Redesigning a nanobody against an archaeal hydrolase

The target is L-2-amino-thiazoline-4-carboxylic acid hydrolase from Candidatus Bathyarchaeota archaeon: MLALLGRIVGKAVAEAVIEEYNIEKNDLEGLKTALENILPKVMQFEAALEEGKLKTRSNCPVYKKYKEWCDKGCIPMIESFARSFNPKIKVKRISREPDKCEFEFSVDT

The starting binder is a nanobody, numbered sequentially rather than by an antibody scheme: EVQLVESGGGLVQTGDSLRLSCAASGSTFSFFYMAWFRQAPGKQRELVARVFNNGDTYYADFAKVRFTISRDTAKQTVYLQMSSLRPEDTAVYYCAVDESFRDYWGQGTQVTVSS

Folding the sequences together gives this model.
Amino acid sequence: MLALLGRIVGKAVAEAVIEEYNIEKNDLEGLKTALENILPKVMQFEAALEEGKLKTRSNCPVYKKYKEWCDKGCIPMIESFARSFNPKIKVKRISREPDKCEFEFSVDT
Amino acid sequence: EVQLVESGGGLVQTGDSLRLSCAASGSTFSFFYMAWFRQAPGKQRELVARVFNNGDTYYADFAKVRFTISRDTAKQTVYLQMSSLRPEDTAVYYCAVDESFRDYWGQGTQVTVSS
């Protein structure tokens, strides 16, 4: 159930963010712009786009209170969000610590 | 290239306090986080505390009450104030920072707490 909820939330939020911020860039650049407009408002967040990959890191607060969501809902949500910018985007969790999370996004060709 | 120098370790008695310092050099960028880890003999290295660029902090359960992490961004220095020290706190304490998606580590400073 959490994976399905994650996918629904990710897509809905991406659509809202694209409209609110008038994001014209598709692919990883659009994804980076969208994340940079929303995540720094609620957490420590950084992103870098290098050599066709988008790397992100955050001190996401959810793990401390909702561990099951981080384990089961987070990746489906993030992937669904990202695929609104290019359906071939894949996400990989590089690390998960109690207070820090890192992801890498790439386009599967 | 980032270099880290820890200081402030030593031999103390149970109940004592110590303040560890770690100065970072060789970088002009803000660190995403600065942190302290520790490694006791025969055990895996474990996170003690982390402070993020925006000031948010995280503490391991054993450290929440007795330890305080802080940073001086102008000096690129992170501190760990340790209070009510116990023999089980005996370890090599390592400073760590994250710069440009890379983790950098100091050489460590020994803290020994005697009974």
């Amino acid at each position: 159930m959490l994976a399905l909820l994650g996918r629904i939330v990710g897509k809905a939020v991406a659509e809202a963010v694209i409209e609110e911020y008038n994001i014209e860039k598709n692919d990883l650049e659009g994804l980076k712009t969208a994340l940079e407009n929303i995540l720094p408002k609620v957490m420590q967040f950084e992103a870098a786009l290098e050599e066709g990959k988008l790397k992100t890191r955050s001190n996401c607060p959810v793990y401390k209170k909702y561990k099951e969501w981080c384990d089961k809902g987070c990746i489906p949500m993030i992937e669904s969000f990202a695929r609104s910018f290019n359906p071939k985007i894949k996400v990989k969790r590089i690390s998960r610590e109690p207070d820090k999370c890192e992801f890498e996004f790439s386009v599967d060709t | 290239e980032v270099q880290l120098v820890e200081s402030g370790g030593g031999l103390v008695q149970t109940g004592d306090s110590l303040r560890l310092s770690c100065a970072a050099s060789g970088s002009t960028f803000s660190f995403f986080y600065m942190a302290w880890f520790r490694q006791a003999p025969g055990k895996q290295r474990e996170l003690v505390a982390r402070v993020f660029n925006n000031g948010d902090t995280y503490y391991a359960d054993f450290a929440k009450v007795r330890f305080t992490i802080s940073r001086d961004t102008a000096k690129q220095t992170v501190y760990l104030q340790m209070s009510s020290l116990r023999p089980e706190d005996t370890a090599v304490y390592y400073c760590a920072v994250d710069e440009s998606f890379r983790d950098y580590w100091g050489q460590g400073t020994q803290v020994t707490v005697s009974s």

All structures and binding outcomes here are computed predictions, and none has been measured in the lab.

The first step is R50Q+N53S+N54R+F101Y. In the binder's CDR2 loop, Arg50 forms salt bridges with target Glu97 and Asp99, Asn53 grazes target Gln44, and Asn54 rests against that glutamine and hydrogen bonds to it through its own backbone. In CDR3, Phe101 lies across target strand residues Glu46 to Ala48 and Lys55 to Arg57. What verdict would you give this combination? Strongly unfavourable; predicted binding falls far below that of the start, which remains the incumbent, the best design so far. The variant cannot be placed reliably on the target. Losing the salt bridges is a plausible cause, but any of the substitutions could contribute.

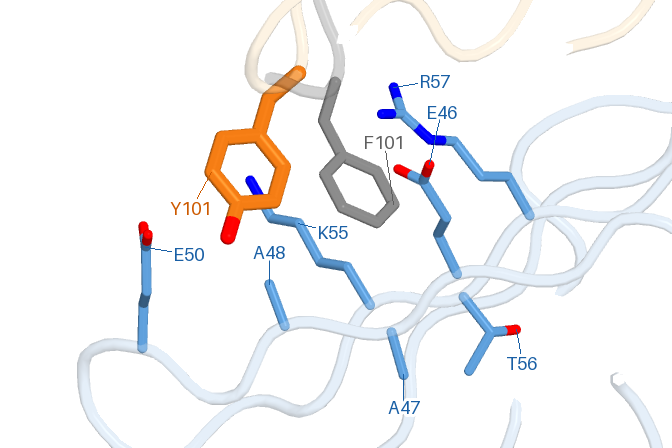
F101Y is laid onto the earlier design's pose near target Glu46, Lys55 and Arg57, with the old side chain gray, the new one orange and target residues blue. Throughout, dashed lines are the polar contacts of just the one model drawn; some don't hold up in repeat predictions, and the text doesn't count them.

R50E changes only the binder arginine that pairs with target Glu97 and Asp99 and sits close to the positively charged target Lys100. Is binding diminished in this variant? Yes, it is predicted to be greatly diminished, and no dependable bound structure emerges. A glutamate might have suited the lysine, but it also faces two carboxylates. The likely explanation is that those acids dominate this patch, so reversing the charge turns attraction into repulsion.

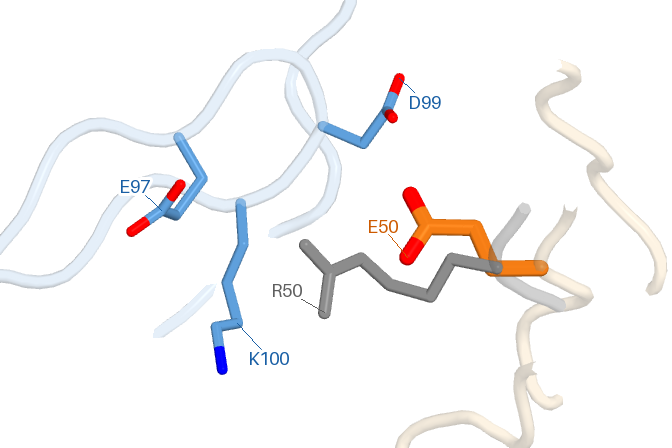
R50E is shown beside target Glu97, Asp99 and Lys100.

F32H alters a CDR1 phenylalanine that nestles against target Gln44, Phe45, Glu46, Arg57 and Ser58. Does the variant bind more tightly than the incumbent? No, far less tightly in the prediction, which leaves its position on the target uncertain. Histidine keeps a flat ring, but it is smaller and more polar, and probably a poor replacement for a hydrophobic group spanning neighbouring strands.

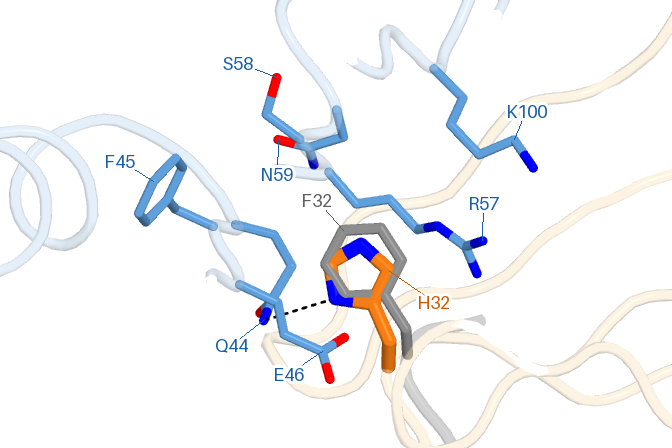
F32H is shown among target Gln44, Phe45, Glu46, Arg57 and Ser58.

E99I replaces the binder's Glu99, a CDR3 residue that only brushes target Arg57. What verdict would you give it? Neutral; predicted binding is about flat, and the starting design stays. Isoleucine makes the same glancing contact. Exchanging an acid for a hydrocarbon with so little effect suggests that this side chain contributes little to the interface.

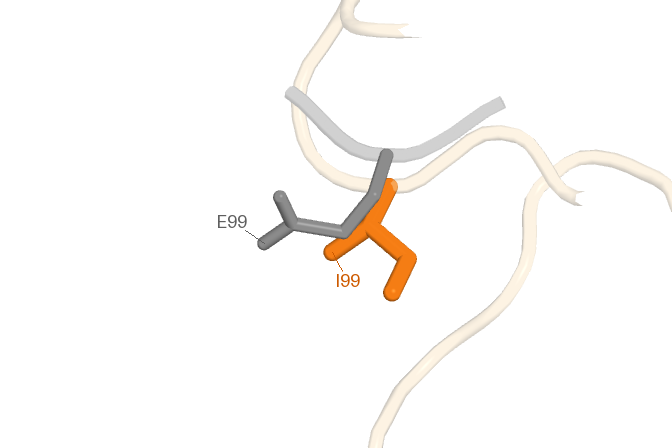
E99I is shown with no target residue close enough to be drawn.

Next comes F31N+F52Y+N53G+E99L. The binder's Phe31 has no lasting contact with the target, while its Phe52 sits against target Gln44, Asn59 and Asp99. Binder Asn53 and Glu99 just reach target Gln44 and Arg57, respectively. Is binding diminished in this variant? No; it is predicted to be enhanced, and all four substitutions pass into a new incumbent.

Tyr52 still lies against target Gln44 and Asn59, and now hydrogen bonds to both the side chain and the backbone of target Asp99. Binder Asn31 and Gly53 skim target Gln44, Leu99 skims target Arg57, and Arg50 loses its packing against target Asp99 while keeping the salt bridge. The added hydroxyl is an attractive explanation, since it supplies a donor without giving up the ring, but this step does not isolate it.

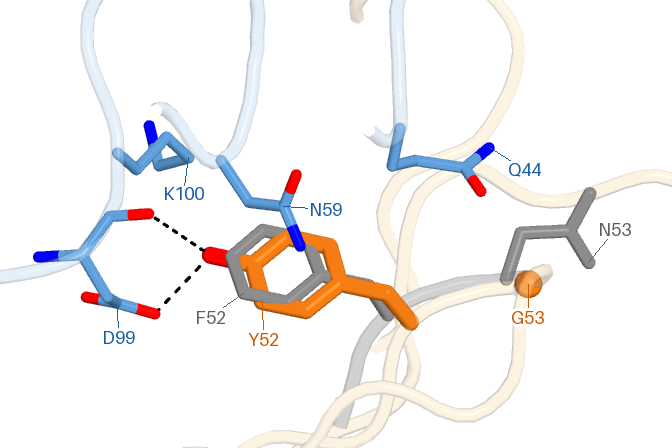
F52Y and N53G are shown with target Gln44, Asn59, Asp99 and Lys100.

F29K+N31F+G53N+S100N restores two original residues and changes two others. In the incumbent, Phe29 makes no steady contact, Asn31 and Gly53 lightly touch target Gln44, and Ser100 lightly touches target Arg57. Does this variant bind more tightly? No, it is modelled to bind about as tightly, and it is set aside. Lys29 and Phe31 have no stable partner on the target, and Asn53 and Asn100 remain marginal. This hints that binder positions 31 and 53 were not essential to the previous gain, although opposing effects could be cancelling.

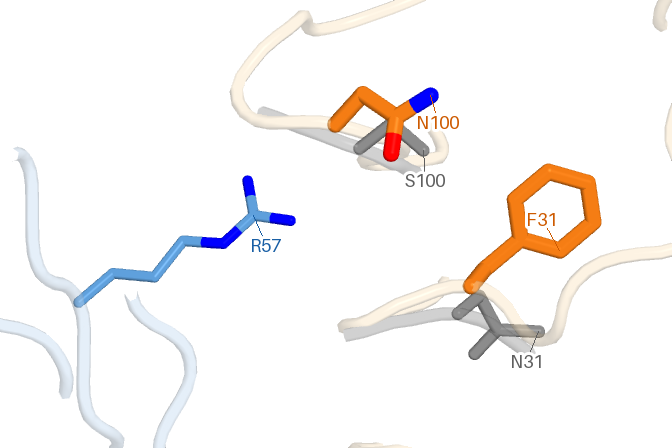
S100N and N31F are shown with target Arg57.

N54Y puts a large ring in place of the binder asparagine that leans on target Gln44 and makes a backbone hydrogen bond to it. What is your verdict? Unfavourable; computed binding goes down, so Asn54 stays. Tyrosine keeps both the packing and the hydrogen bond, the latter being no surprise for a bond made by the main chain. The contacts do not explain the loss.

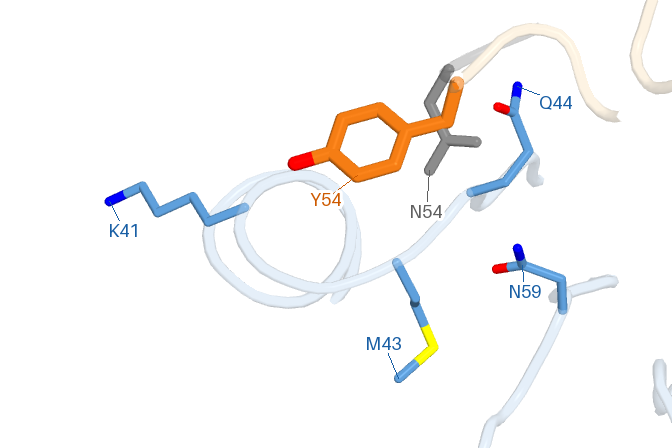
N54Y is shown near target Lys41, Met43, Gln44 and Asn59.

S100D introduces a negative charge where the binder's serine grazes target Arg57. Is binding diminished? No, it is essentially undiminished in the prediction, though no better, and the incumbent holds. The aspartate also only grazes the arginine and forms no salt bridge, while binder Phe32 loses its contact with target Phe45. Placing opposite charges in the same neighbourhood is apparently not enough to make a useful pair.

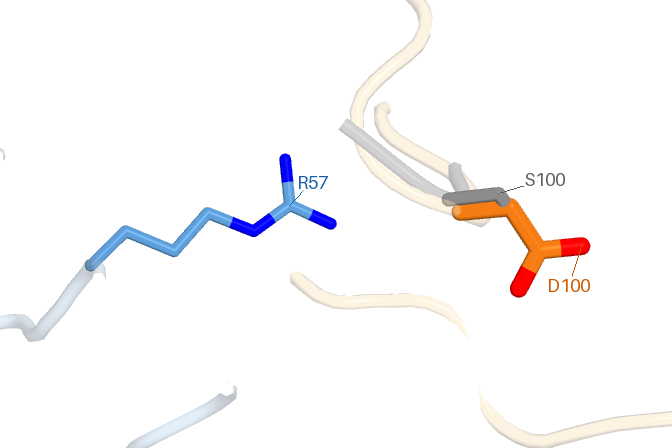
S100D is shown beside target Arg57.

D98T removes the charge from binder Asp98, which forms a salt bridge with target Arg57 but also lies near the negatively charged target Glu102. Does the variant bind more tightly than the incumbent? No, about as tightly by prediction, so it is not kept. Threonine hydrogen bonds to the same arginine. That bond, together with relief from the nearby acid, may make up for the missing salt bridge.

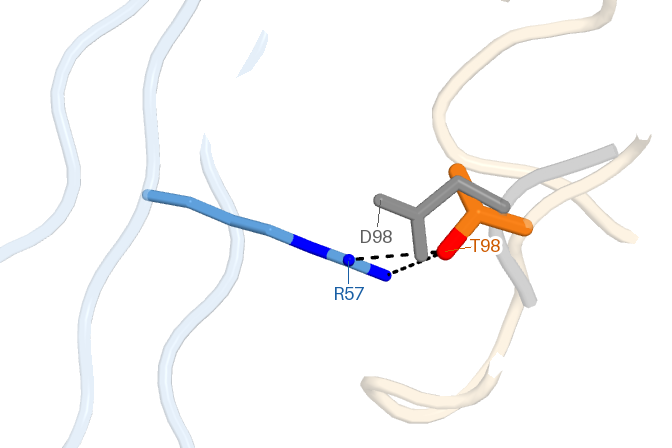
D98T is shown next to target Arg57.

Y52K offers a positive charge to target Asp99. It replaces the binder tyrosine that hydrogen bonds to that residue and rests on target Gln44 and Asn59. How would you judge it? Very unfavourable; predicted binding drops steeply, and no trustworthy complex is found. A flexible lysine presumably cannot reproduce the broad, flat surface that both phenylalanine and tyrosine provide here, whatever its charge might offer.

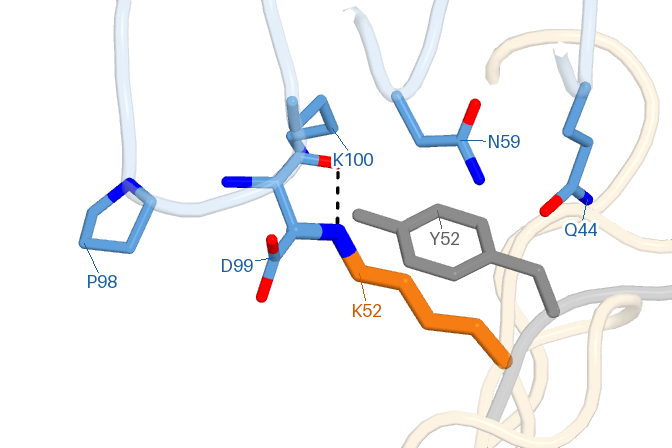
Y52K is shown among target Gln44, Asn59, Pro98, Asp99 and Lys100.

R50H revisits the binder arginine that bridges to target Glu97 and Asp99 and lies along target Lys100. Is binding diminished with histidine there? Yes, severely, according to the prediction, and the binder has no well-defined placement. Histidine is shorter and mostly uncharged at neutral pH. Taken with the glutamate variant and the combination containing glutamine, this suggests that the site needs arginine's positive charge, and perhaps its reach too.

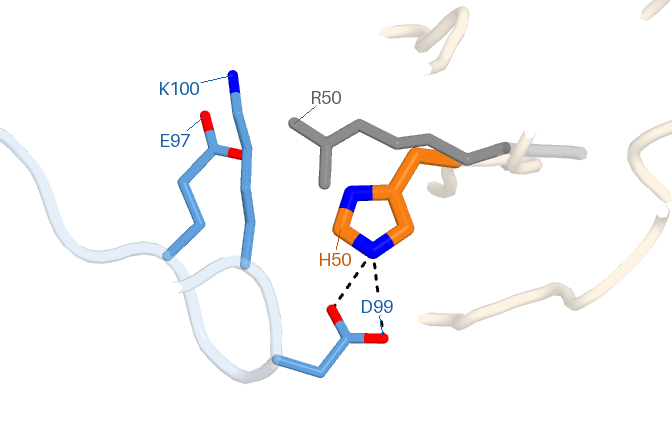
R50H is shown facing target Glu97, Asp99 and Lys100.

Y58F takes the hydroxyl off binder Tyr58, a CDR2 residue lying against target Pro98 and Asp99. Does this variant bind more tightly? No, its predicted binding is much the same, and the tyrosine is retained. Phenylalanine covers the same target residues, so the ring seems to do the work. Aromatic rings often stack well against proline.

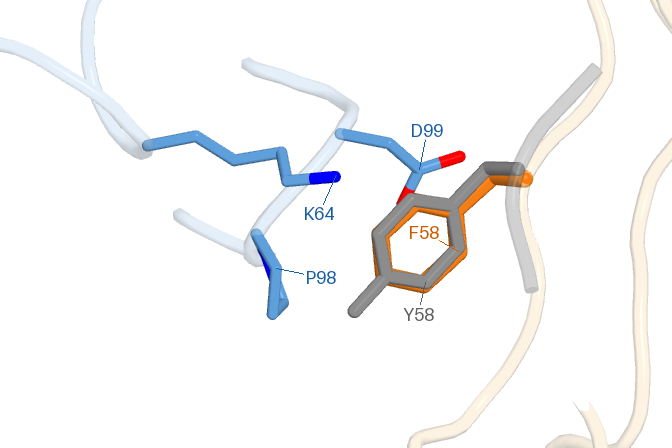
Y58F is shown with target Lys64, Pro98 and Asp99.

F32K places a lysine where the binder's phenylalanine touches target Gln44, Phe45, Glu46, Arg57, Ser58 and, in this incumbent, Lys100. What verdict does it earn? Unfavourable by a wide margin; modelled binding plunges, with no credible docked arrangement. Lysine could in principle pair with the target's glutamate, but it would also approach two positive side chains. Since histidine fares badly too, the simplest reading is that this spot prefers a large nonpolar ring.

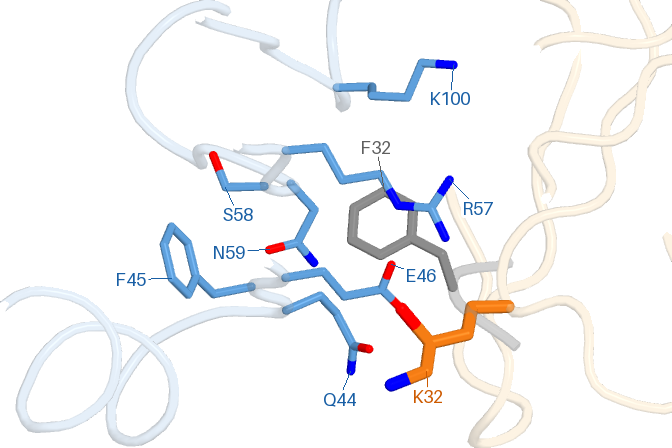
F32K is shown amid target Gln44, Phe45, Glu46, Arg57, Ser58 and Lys100.

F29K now appears alone, replacing a CDR1 phenylalanine that has no persistent contact with the target. Is binding diminished? No; the prediction has it enhanced, and this variant becomes the incumbent. Lys29 has no persistent contact either, so the interface offers no explanation, though an indirect effect on the loop is possible. The same substitution was part of the neutral F29K+N31F+G53N+S100N, where its companions may have masked a benefit.

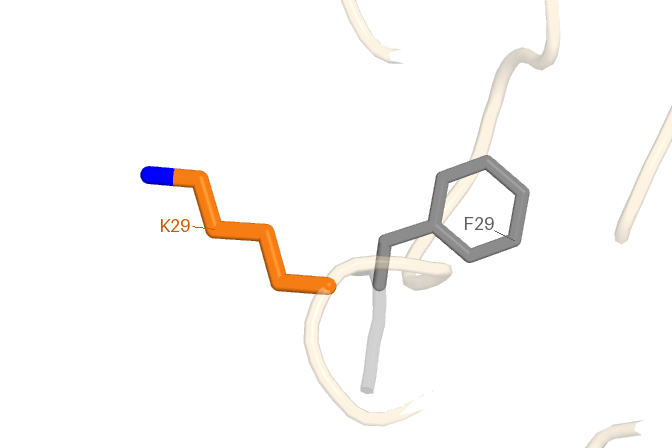
F29K is shown with no target residue near enough to appear.

F32A+Y52S+Y58L+D98N exchanges three rings and a charge. Binder Phe32 covers the target strands around Glu46 and Arg57, Tyr52 contacts target Gln44 and Asn59 and bonds to Asp99, Tyr58 lies on target Pro98 and Asp99, and binder Asp98 pairs with target Arg57. Does the variant bind more tightly than the incumbent? No, it is expected to bind far less tightly, and its bound position cannot be established. Stripping away so much aromatic surface is the likely cause, in line with earlier results at binder positions 32 and 52, but the blame cannot be divided among the substitutions.

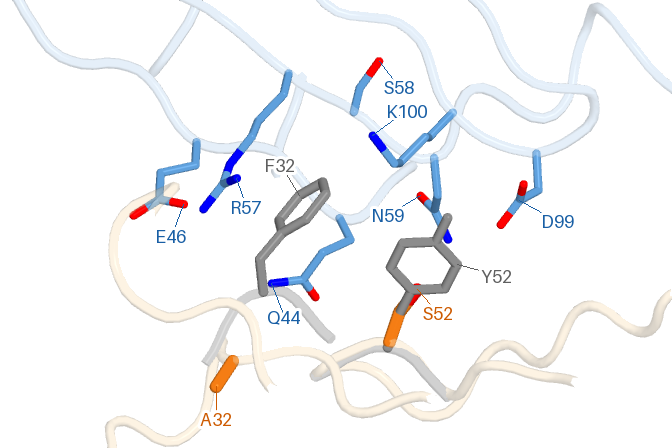
F32A and Y52S are laid onto the earlier design's pose near target Gln44, Glu46, Arg57, Asn59 and Asp99.

Y33H changes a CDR1 tyrosine whose only steady partner is target Lys100. What verdict would you give this one? Strongly unfavourable; predicted binding goes a long way down, and there is no reliable complex to inspect. Tyrosine can lie along a lysine's hydrocarbon chain and attract its charge with an electron-rich ring, and histidine probably does both less well. A residue with few contacts can still matter a great deal.

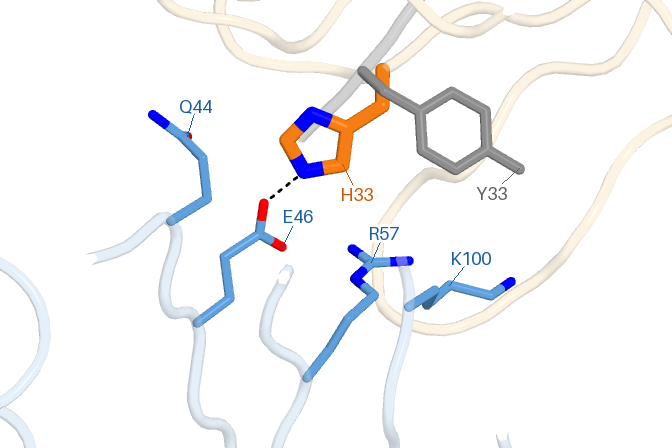
Y33H is shown with target Gln44, Glu46, Arg57 and Lys100.

D98S puts a small, neutral side chain in place of the binder aspartate that forms a salt bridge with target Arg57. Is binding diminished in this variant? No; computed binding is enhanced, and Ser98 joins the incumbent. The serine hydrogen bonds to the arginine. Elsewhere, binder Ser100 gains a backbone hydrogen bond to target Glu46, while Tyr52 loses its bond to the backbone of target Asp99. Threonine also bonded to the arginine, without improving an earlier incumbent, so removing the charge is unlikely to be the whole story. The smaller, unbranched serine may let CDR3 settle better against the target strand.

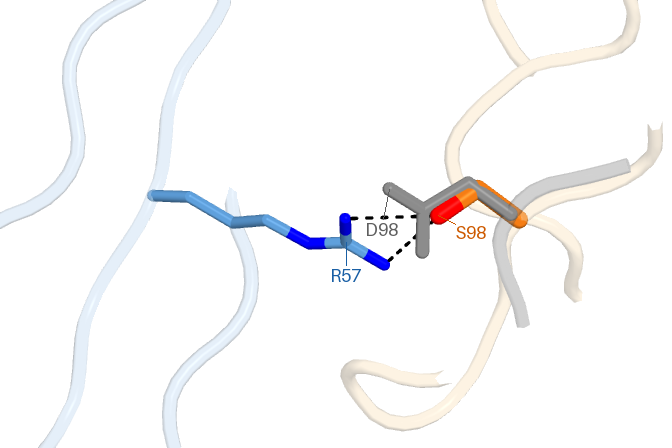
D98S is shown beside target Arg57.

S98E brings back a negative charge, on a longer side chain, where the binder's serine hydrogen bonds to target Arg57. Does it bind more tightly than the incumbent? No, less tightly in the prediction, and the serine stays. Glu98 presses against the arginine and restores the salt bridge, and Tyr52 regains its bond to the backbone of target Asp99. However, the new carboxylate sits near target Glu102. That repulsion and the extra bulk may outweigh the added contacts, which would fit serine also doing better than aspartate.

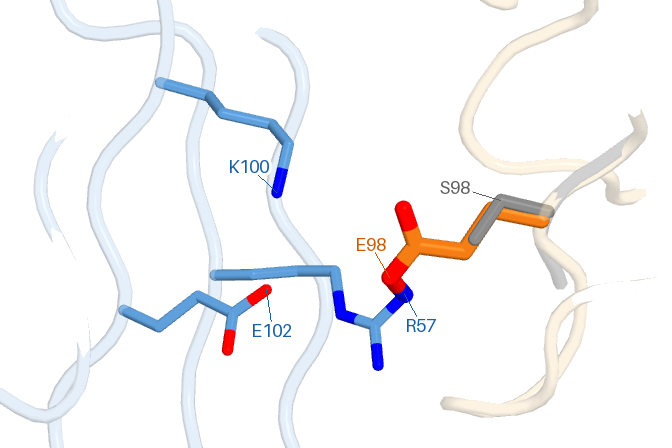
S98E is shown with target Arg57, Lys100 and Glu102.

The best design overall carries F29K+F31N+F52Y+N53G+D98S+E99L. It has a confidently modelled interface and is predicted to bind far better than the start. Its sequence is: EVQLVESGGGLVQTGDSLRLSCAASGSTKSNFYMAWFRQAPGKQRELVARVYGNGDTYYADFAKVRFTISRDTAKQTVYLQMSSLRPEDTAVYYCAVSLSFRDYWGQGTQVTVSS

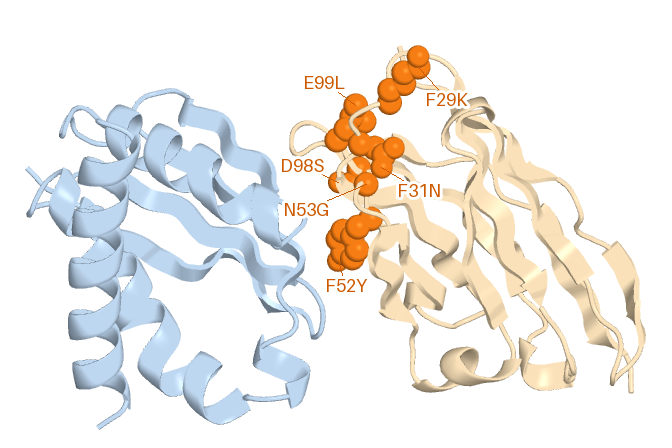
The whole final complex is shown with the target pale blue, the binder pale orange and the side chains that differ from the start as orange spheres.

What the predictions favour against this target is a set of aromatic side chains around a well-placed positive charge. The binder's Arg50 supplies that charge to target Glu97 and Asp99. Its Phe32 covers the target strands around Glu46 and Arg57, its Tyr33 meets target Lys100, and its position 52 presents a ring to target Gln44 and Asn59, with tyrosine adding a hydrogen bond to target Asp99. Either tyrosine or phenylalanine serves at binder position 58. Binder Phe101 also lies across the strands and Asp56 hydrogen bonds to target Asn59, though neither is tested alone.

Around that core, the predictions prefer a small, neutral hydrogen-bonding residue, serine, at binder position 98. They also prefer asparagine to tyrosine at 54 and lysine to phenylalanine at 29, for reasons the contacts do not reveal, while binder positions 99 and 100 tolerate the substitutions tried. The changes to avoid are neutralising or reversing Arg50, trading the rings at 32, 33 or 52 for smaller polar or charged groups, and putting an acid at 98 for the sake of a salt bridge.